# Redesigning a minibinder against an anti-sigma factor antagonist

The target is an anti-sigma factor antagonist, and the sequence shown may be one domain of it: MTQGQLKIDDETTPEATILRITGEVDLATVDTLVAAVEGAVPKQGNLILDLTGVEFMDSAGVAAVNRCRRLATAAETRMSLRCRAGGPVAQLMGWTGLDSLIEIELVDGPAPA

The starting binder is a 77-residue minibinder: SIKENLEELRGIVSDPGSEFVLYVIRDYIEELKAGPPSPKADELIDELEKVLEEAEKYGLPAKEIIDKAIEAVEKVQ

A model of the two together, with the target as the first chain:
Amino acid sequence: MTQGQLKIDDETTPEATILRITGEVDLATVDTLVAAVEGAVPKQGNLILDLTGVEFMDSAGVAAVNRCRRLATAAETRMSLRCRAGGPVAQLMGWTGLDSLIEIELVDGPAPA
Amino acid sequence: SIKENLEELRGIVSDPGSEFVLYVIRDYIEELKAGPPSPKADELIDELEKVLEEAEKYGLPAKEIIDKAIEAVEKVQ
């Protein structure tokens, strides 16, 4: 009954695996995010966490992104984030300083519908 | 290593970020508990749980929490 509102779509190309994440990343949903990354890191290429569809993230969510970074590093997989410029994820990455440890692509424009 | 990761975080966090740091330490504890038991792993779990208890009891700032976690890792080494 703690099912959070998180949806993850997986797209694999020869260059990267893209996990497209929408909804909320918080204590109720972080295990789902981490499990998806665990499944993705043995695949080919780089790993991209596309967080442009994330509408809410808190401190538990930021810690989960850090945990994902550690998983990717241990698997020797380059991981980067994609976030909306000025969005909640980008603000938290800057506020915690994680944007200096993880490559982040900022994307302009309104959140997808 | 745990120590190297904590040193990286120490260099980037601000002191209002203590809740984020607490979750990071909880992640390490759960990772240690999920691995094979050993005397060093058990000792590190115990020391990190003490860091969490103190940090929550006294509301420690993020950098102090990290420093105490690094001390715990060094003590167990």
């Amino acid at each position: 009954m703690t099912q959070g509102q998180l949806k993850i779509d997986d797209e694999t190309t020869p260059e990267a695996t893209i996990l497209r994440i929408t909804g909320e990343v918080d204590l109720a949903t972080v295990d789902t995010l981490v499990a998806a990354v665990e499944g993705a890191v043995p695949k080919q290429g780089n790993l991209i966490l596309d967080l442009t569809g994330v509408e809410f993230m808190d401190s538990a969510g930021v810690a989960a992104v850090n945990r994902c970074r550690r998983l990717a590093t241990a698997a020797e997989t380059r991981m980067s984030l994609r976030c909306r410029a000025g969005g909640p994820v980008a603000q938290l990455m800057g506020w915690t300083g994680l944007d200096s440890l993880i490559e982040i692509e900022l994307v302009d424009g309104p959140a997808p519908a | 290593s745990i120590k190297e990761n904590l040193e990286e975080l120490r260099g980037i966090v601000s002191d209002p970020g203590s809740e984020f740091v607490l979750y990071v330490i909880r992640d390490y504890i759960e990772e240690l508990k999920a691995g094979p038991p050993s005397p060093k792993a058990d000792e590190l779990i115990d020391e990190l749980e003490k860091v969490l208890e103190e940090a929550e009891k006294y509301g420690l700032p993020a950098k102090e929490i990290i420093d105490k976690a690094i001390e715990a890792v060094e003590k167990v080494q």

The complexes described here are computed models, and each verdict on binding was derived from those predicted interfaces, not from a measurement.

## Proline 16 to phenylalanine

Pro16 of the binder sat in the loop between its first two helices, where it rested against Trp95 of the target. The substitution put a large, flexible aromatic side chain in place of a compact, rigid one.

The predicted call for this mutant was reduced binding, so the starting design remained the current lead. The model no longer placed the binder reliably, so Phe16 had no contacts that could be trusted. Phenylalanine's extra bulk may have been hard to fit in this loop.

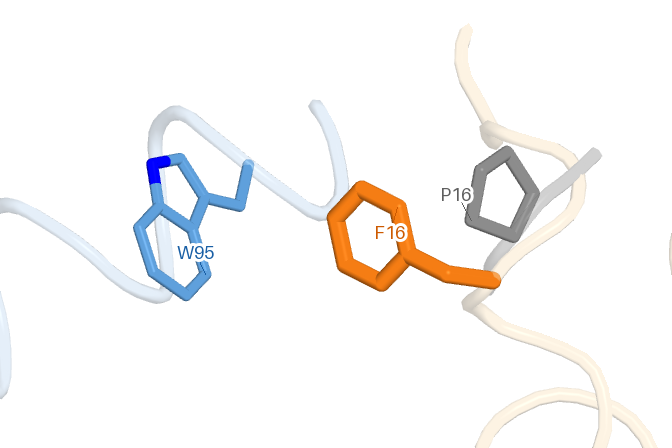
Close-up of proline 16 to phenylalanine, with the old side chain in gray, the new one in orange and the target's Trp95 in blue. Throughout, dashed lines are the polar contacts of just the one model drawn; some don't hold up in repeat predictions, and the text doesn't count them.

## Tyrosine 28 to glutamine

Tyr28, on the binder's second helix, lay against the target's Arg70. Glutamine kept some polarity at this position but removed the aromatic ring.

Carrying glutamine 28, the binder was predicted to be impaired in binding relative to the current lead, and tyrosine was kept. Gln28 made only slight contact with Arg70. Elsewhere, the binder's Asn5 gained a hydrogen bond to the target's Arg69, which evidently did not make up the difference. A likely reason is that glutamine offers less surface to an arginine side chain than a tyrosine ring does.

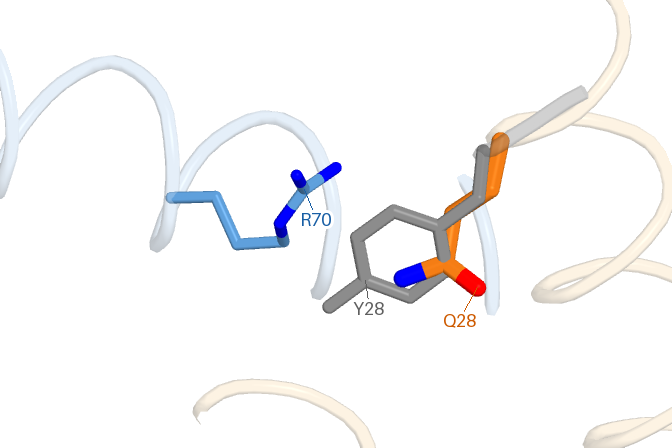
Close-up of tyrosine 28 to glutamine, with the target's Arg70.

## Isoleucine 12 to leucine

Ile12, on the binder's first helix, was packed against Gly97, Leu98 and Leu101 of the target. Leucine is just as greasy and has the same number of atoms, but it branches at a different point.

Assessed in the model, the leucine mutant underperformed the current lead, and isoleucine stayed. The predicted pose became uncertain, so there were no dependable new contacts to read. Because hydrophobicity hardly changed, side-chain shape is the more plausible cause.

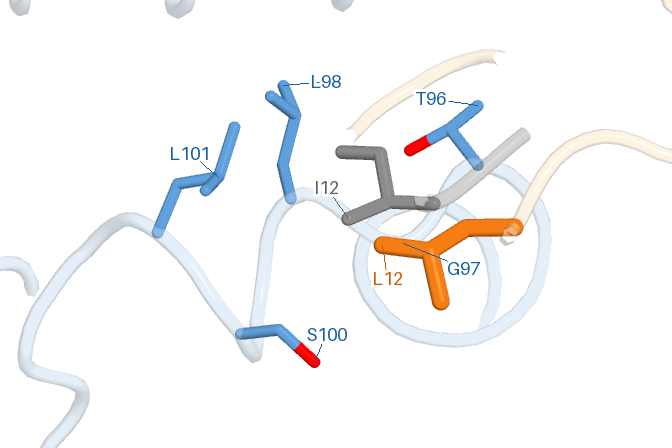
Close-up of isoleucine 12 to leucine, with the target's Thr96, Gly97, Leu98, Ser100 and Leu101.

## Asparagine 5 to aspartate

Asn5, near the start of the binder's first helix, only grazed the target's Arg70. Aspartate is nearly the same size but carries a negative charge.

In summary, this substitution was a predicted improvement, and the aspartate mutant became the current lead. Asp5 packed against Arg70 and formed a salt bridge with it. The gain probably came from pairing opposite charges where the neutral side chain had done little.

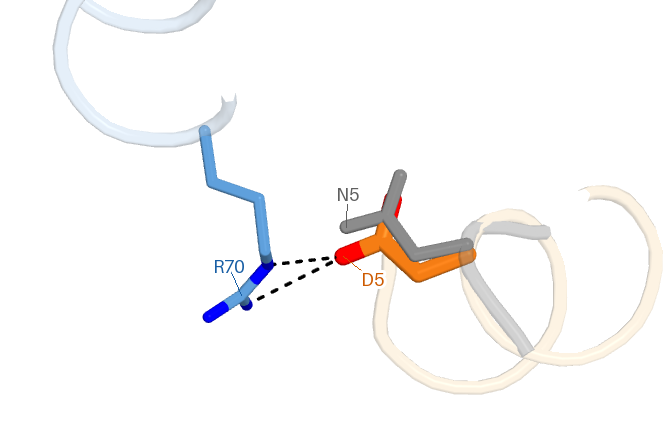
Close-up of asparagine 5 to aspartate, with the target's Arg70.

## Glutamate 19 to proline

Glu19 sat near the start of the binder's second helix and packed against the target's Ser59. Proline removed the charge and shortened the side chain.

The predicted call was no real change in binding, and the current lead kept its glutamate. Pro19 touched Ser59 only lightly. The contact between Glu19 and Ser59 therefore seems to have contributed little.

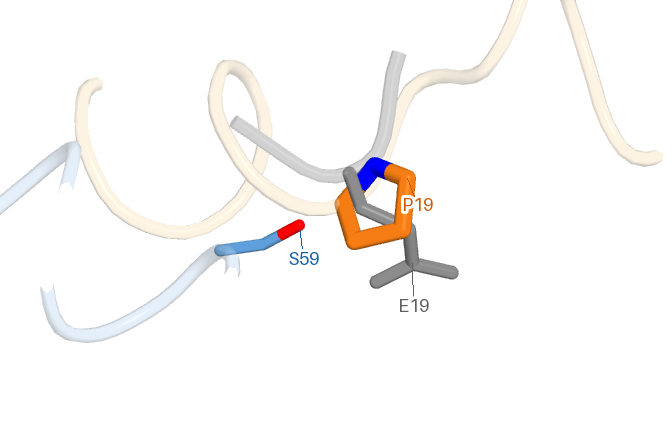
Close-up of glutamate 19 to proline, with the target's Ser59.

## Phenylalanine 20 to isoleucine

Phe20, on the second helix, packed against the target's Val62, Ala63, Asn66 and Thr96. Isoleucine is also hydrophobic, but it is smaller and has no ring.

Carrying isoleucine 20, the binder was predicted to be severely impaired relative to the current lead, so phenylalanine remained. The complex could no longer be modelled with confidence. The smaller side chain probably could not fill the space the ring had occupied.

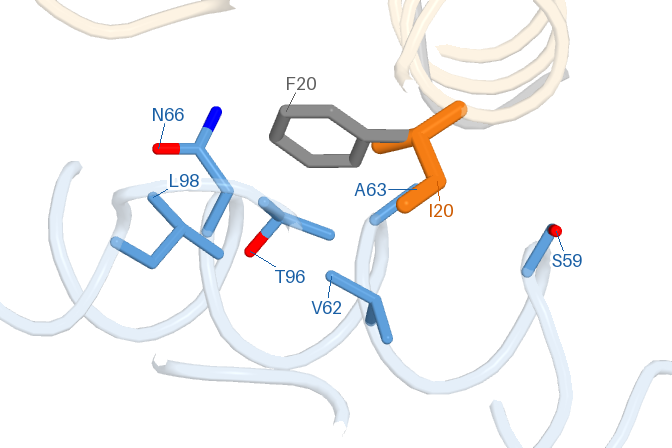
Close-up of phenylalanine 20 to isoleucine, with the target's Ser59, Val62, Ala63, Asn66, Thr96 and Leu98.

## Leucine 9 to tyrosine

Leu9, on the first helix, made only light contact with the target's Asn66 and Leu101. Tyrosine brought a longer side chain, an aromatic ring and a hydroxyl group.

Assessed against the current lead, the tyrosine mutant was predicted to fall far behind, and leucine was retained. Tyr9 did gain contacts of its own: hydrogen bonds to Asn66 and Arg69, and packing against Asn66 and Leu101. Its neighbors on the binder paid for them. Asp5 lost its packing against Arg70, Glu8 its salt bridge with Arg69, and Ile12 its contact with Leu98. The larger side chain seems to have displaced more than it added.

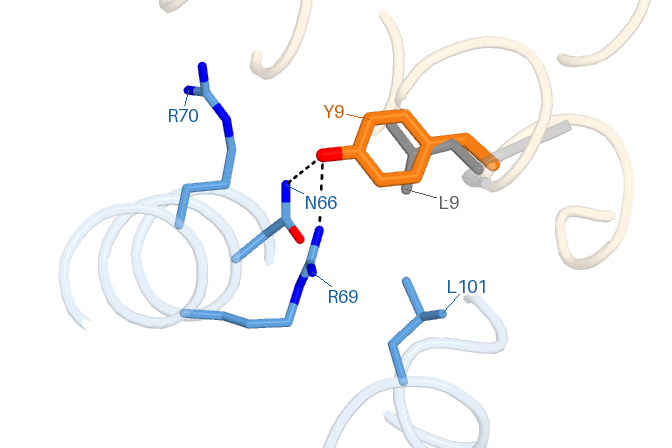
Close-up of leucine 9 to tyrosine, with the target's Asn66, Arg69, Arg70 and Leu101.

## Isoleucine 12 to valine, with aspartate 27 to asparagine

Two substitutions were made together. Ile12 still packed against the target's Gly97, Leu98 and Leu101, and valine trimmed it slightly while keeping a similar branched shape. Asp27, on the second helix, lay against the target's Arg67, and asparagine removed its charge.

In summary, the pair was a predicted improvement, and both changes were carried forward in the new current lead. Val12 packed against Gly97, Ser100 and Leu101. Asn27 kept its contact with Arg67, and its side chain hydrogen-bonded to the backbone of Ala63. The binder's Glu30 also gained a salt bridge with Arg67. Any of these changes could have helped, but the two substitutions were not modelled separately, so neither can be given the credit.

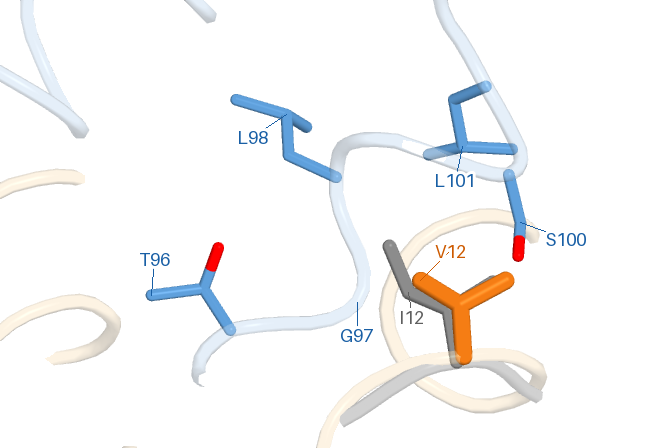
Close-up of isoleucine 12 to valine, with the target's Thr96, Gly97, Leu98, Ser100 and Leu101.

## Glycine 17 to methionine

Gly17, in the loop between the two helices, had no lasting contact with the target. Methionine gave this position a long, flexible, hydrophobic side chain.

The predicted call was enhanced binding, and methionine 17 joined the current lead. Met17 packed against the target's Trp95 and Thr96. Two contacts disappeared: Val12 with Ser100, and the Ser14 side chain's hydrogen bond to the backbone of Trp95. The new hydrophobic contact beside Trp95 probably outweighed those losses.

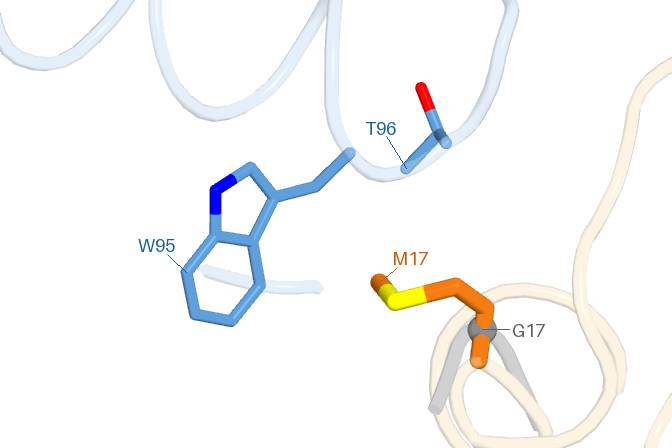
Close-up of glycine 17 to methionine, with the target's Trp95 and Thr96.

## Leucine 9 to isoleucine

Position 9 was changed again, this time to a side chain of leucine's own size. In the current lead, Leu9 lightly touched the target's Asn66, Leu98 and Leu101.

Carrying isoleucine 9, the binder was predicted to be impaired relative to the current lead, and leucine stayed. Ile9 still brushed Asn66 and Leu101 but no longer reached Leu98. Losing so light a contact does not fully explain the result.

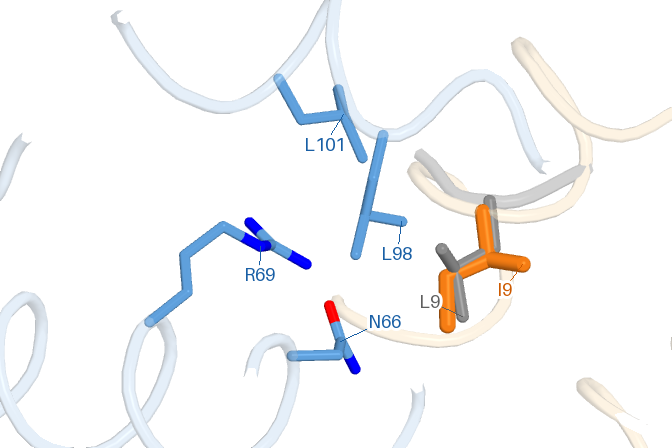
Close-up of leucine 9 to isoleucine, with the target's Asn66, Arg69, Leu98 and Leu101.

## Tyrosine 23 to tryptophan

Tyr23, on the second helix, packed against two small target residues, Ser59 and Ala60. Tryptophan kept the aromatic character but added bulk.

Assessed in the model, the tryptophan mutant greatly underperformed the current lead, so tyrosine was kept. No trustworthy placement of the binder emerged. The larger ring system may simply have been too big for this spot.

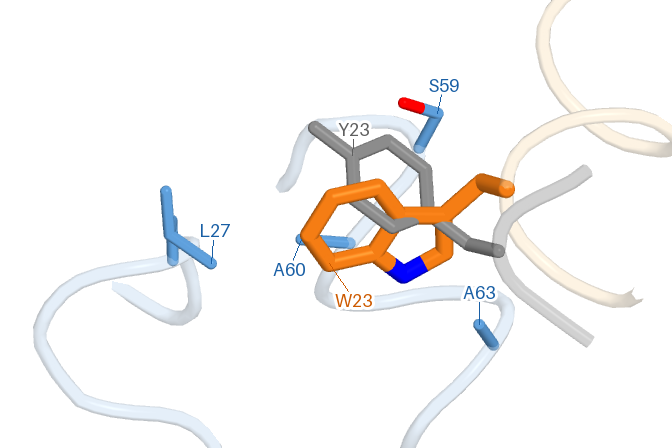
Close-up of tyrosine 23 to tryptophan, with the target's Leu27, Ser59, Ala60 and Ala63.

## Glutamate 31 to tryptophan

Glu31, on the second helix, formed salt bridges with the target's Arg67 and Arg70 and packed against Arg67. Tryptophan replaced its negative charge with a large, neutral aromatic group.

In summary, this was a large predicted setback, and glutamate 31 remained in the current lead. The modelled interface lost its definition, so Trp31 could not be assigned contacts. Losing a negative charge that had faced two arginines is a likely contributor.

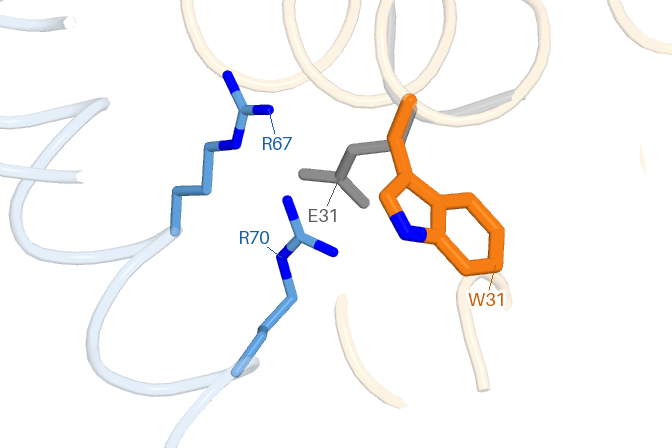
Close-up of glutamate 31 to tryptophan, with the variant laid onto the earlier design's pose and the target's Arg67 and Arg70 shown.

## Glutamate 19 to arginine

Glu19, still packed against the target's Ser59, was changed to arginine, which reversed its charge and lengthened the side chain.

The predicted call was a large reduction in binding, and the current lead kept glutamate. The Arg19 side chain hydrogen-bonded to the backbone of Trp95 and packed against that residue, but the whole binder shifted. Glu8, Met17 and Phe20 picked up packing against Arg70, Leu101 and Asn66 respectively. In exchange, Asp5 lost its hydrogen bond to Asn66 and its salt bridge with Arg69, and Glu8 lost its packing against Leu101. The cost of losing Asp5's polar contacts fits the outcome, though it may not be the whole explanation.

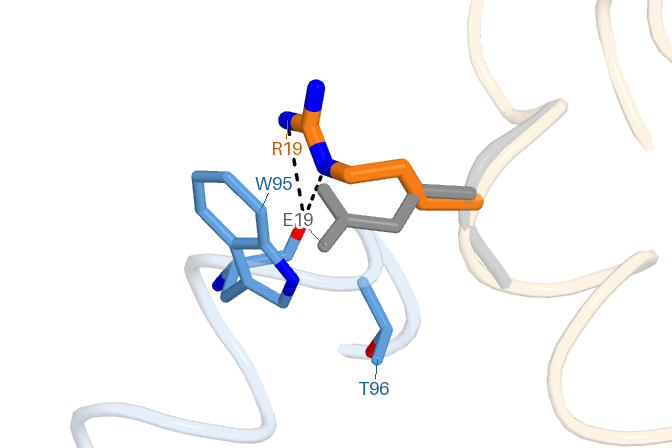
Close-up of glutamate 19 to arginine, with the old binder laid onto the new pose and the target's Trp95 and Thr96 shown.

## Valine 24 to phenylalanine, with glutamate 31 to aspartate

Two second-helix residues were changed together. Val24 packed against the target's Ala63, and phenylalanine made it much larger. Glu31 bridged Arg67 and Arg70, and aspartate kept its charge on a shorter side chain.

Carrying both changes, the binder was predicted to be severely impaired relative to the current lead, and neither was kept. The model gave no dependable position for either new side chain. Excess bulk at 24, shorter reach at 31, or both could be responsible.

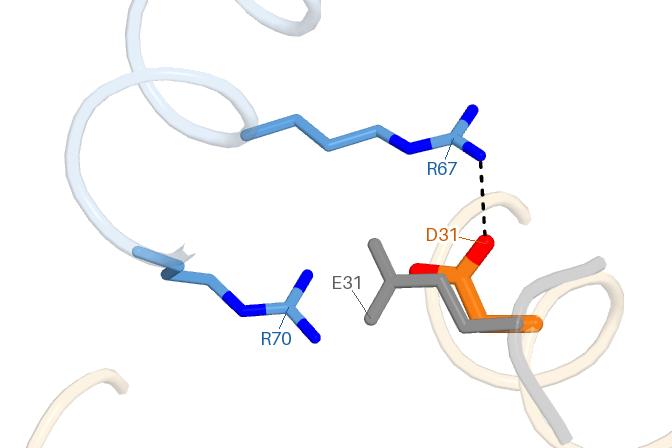
Close-up of glutamate 31 to aspartate, with the target's Arg67 and Arg70.

## Serine 14 to proline

Ser14, in the loop after the first helix, touched the target's Trp95 only lightly. Proline replaced its small polar side chain with a compact, nonpolar ring.

Assessed against the current lead, the proline mutant was predicted to outperform it and took its place. Pro14 packed against both Trp95 and Thr96. The added nonpolar contact with tryptophan is the likely reason.

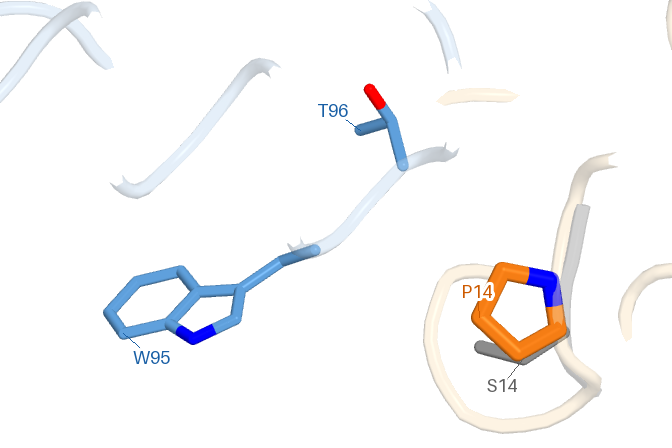
Close-up of serine 14 to proline, with the target's Trp95 and Thr96.

## Glutamate 31 to alanine

Glu31 still formed salt bridges with the target's Arg67 and Arg70. Alanine removed both the charge and most of the side chain, without adding bulk.

In summary, this was a predicted setback, and glutamate was retained. Ala31 made no stable contact with the target. Losing the charge pairing is the simplest explanation.

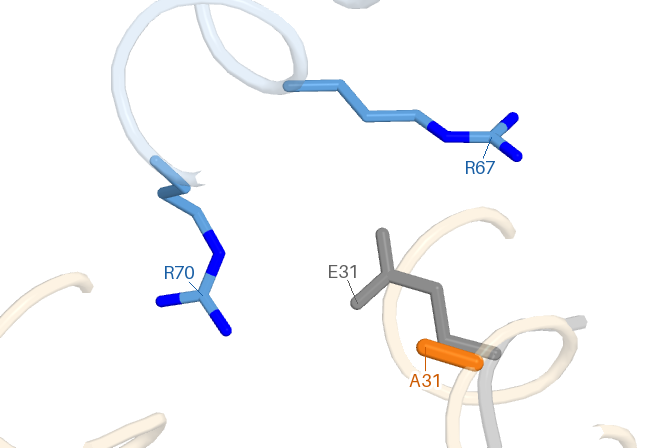
Close-up of glutamate 31 to alanine, with the target's Arg67 and Arg70.

## The best design

The best design was the serine 14 to proline mutant, which also carried aspartate 5, valine 12, methionine 17 and asparagine 27. It was predicted to be far better than the starting binder, with a confidently modelled interface: SIKEDLEELRGVVPDPMSEFVLYVIRNYIEELKAGPPSPKADELIDELEKVLEEAEKYGLPAKEIIDKAIEAVEKVQ

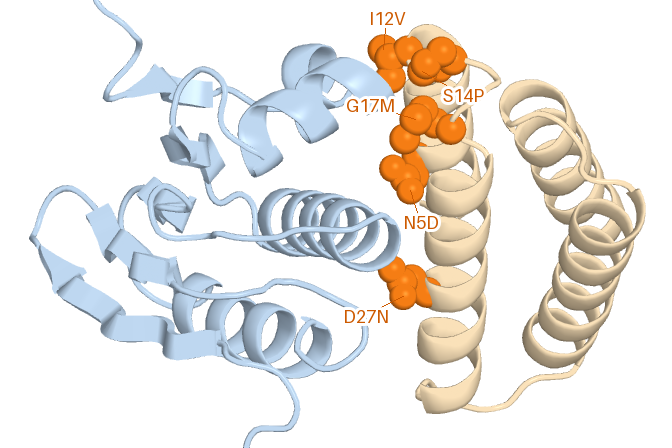
The whole final complex, with the target in pale blue, the binder in pale orange and the side chains that differ from the start as orange spheres.

## What this target wants from a binder

The predictions favor negative charge opposite the target's arginines. Asp5 and Glu8 serve Arg69, with Asp5 also reaching Arg70, while Glu30 and Glu31 serve Arg67 and Glu31 also pairs with Arg70. Position 31 gives the clearest warning, since both tryptophan and alanine did worse there. Aspartate also failed, but only alongside a change at 24, so its own effect is unknown. Glu30 also lies near the target's Asp31, a like charge that may offset part of its benefit.

The second helix needs side chains that fit. Phe20 fills a largely nonpolar patch around Val62, Ala63, Leu98 and Thr96, and isoleucine was a poor substitute. Tyr23 suits the small residues Ser59 and Ala60 better than tryptophan did, and Tyr28 covers Arg70 better than glutamine did.

On the first helix, position 12 calls for a compact hydrophobic side chain. Leucine did worse than isoleucine there, while valine was accepted only together with asparagine 27, so its separate value remains open. Leucine was the best of the three residues modelled at position 9.

Around Trp95 and Thr96, the loop gains from nonpolar contact through Pro14 and Met17, but phenylalanine at position 16 was unfavorable. Position 19 tolerated proline but not arginine. Overall, the predictions favor acids facing the arginines and well-fitted nonpolar contacts near Trp95, and they warn against added bulk where the helices already fit closely.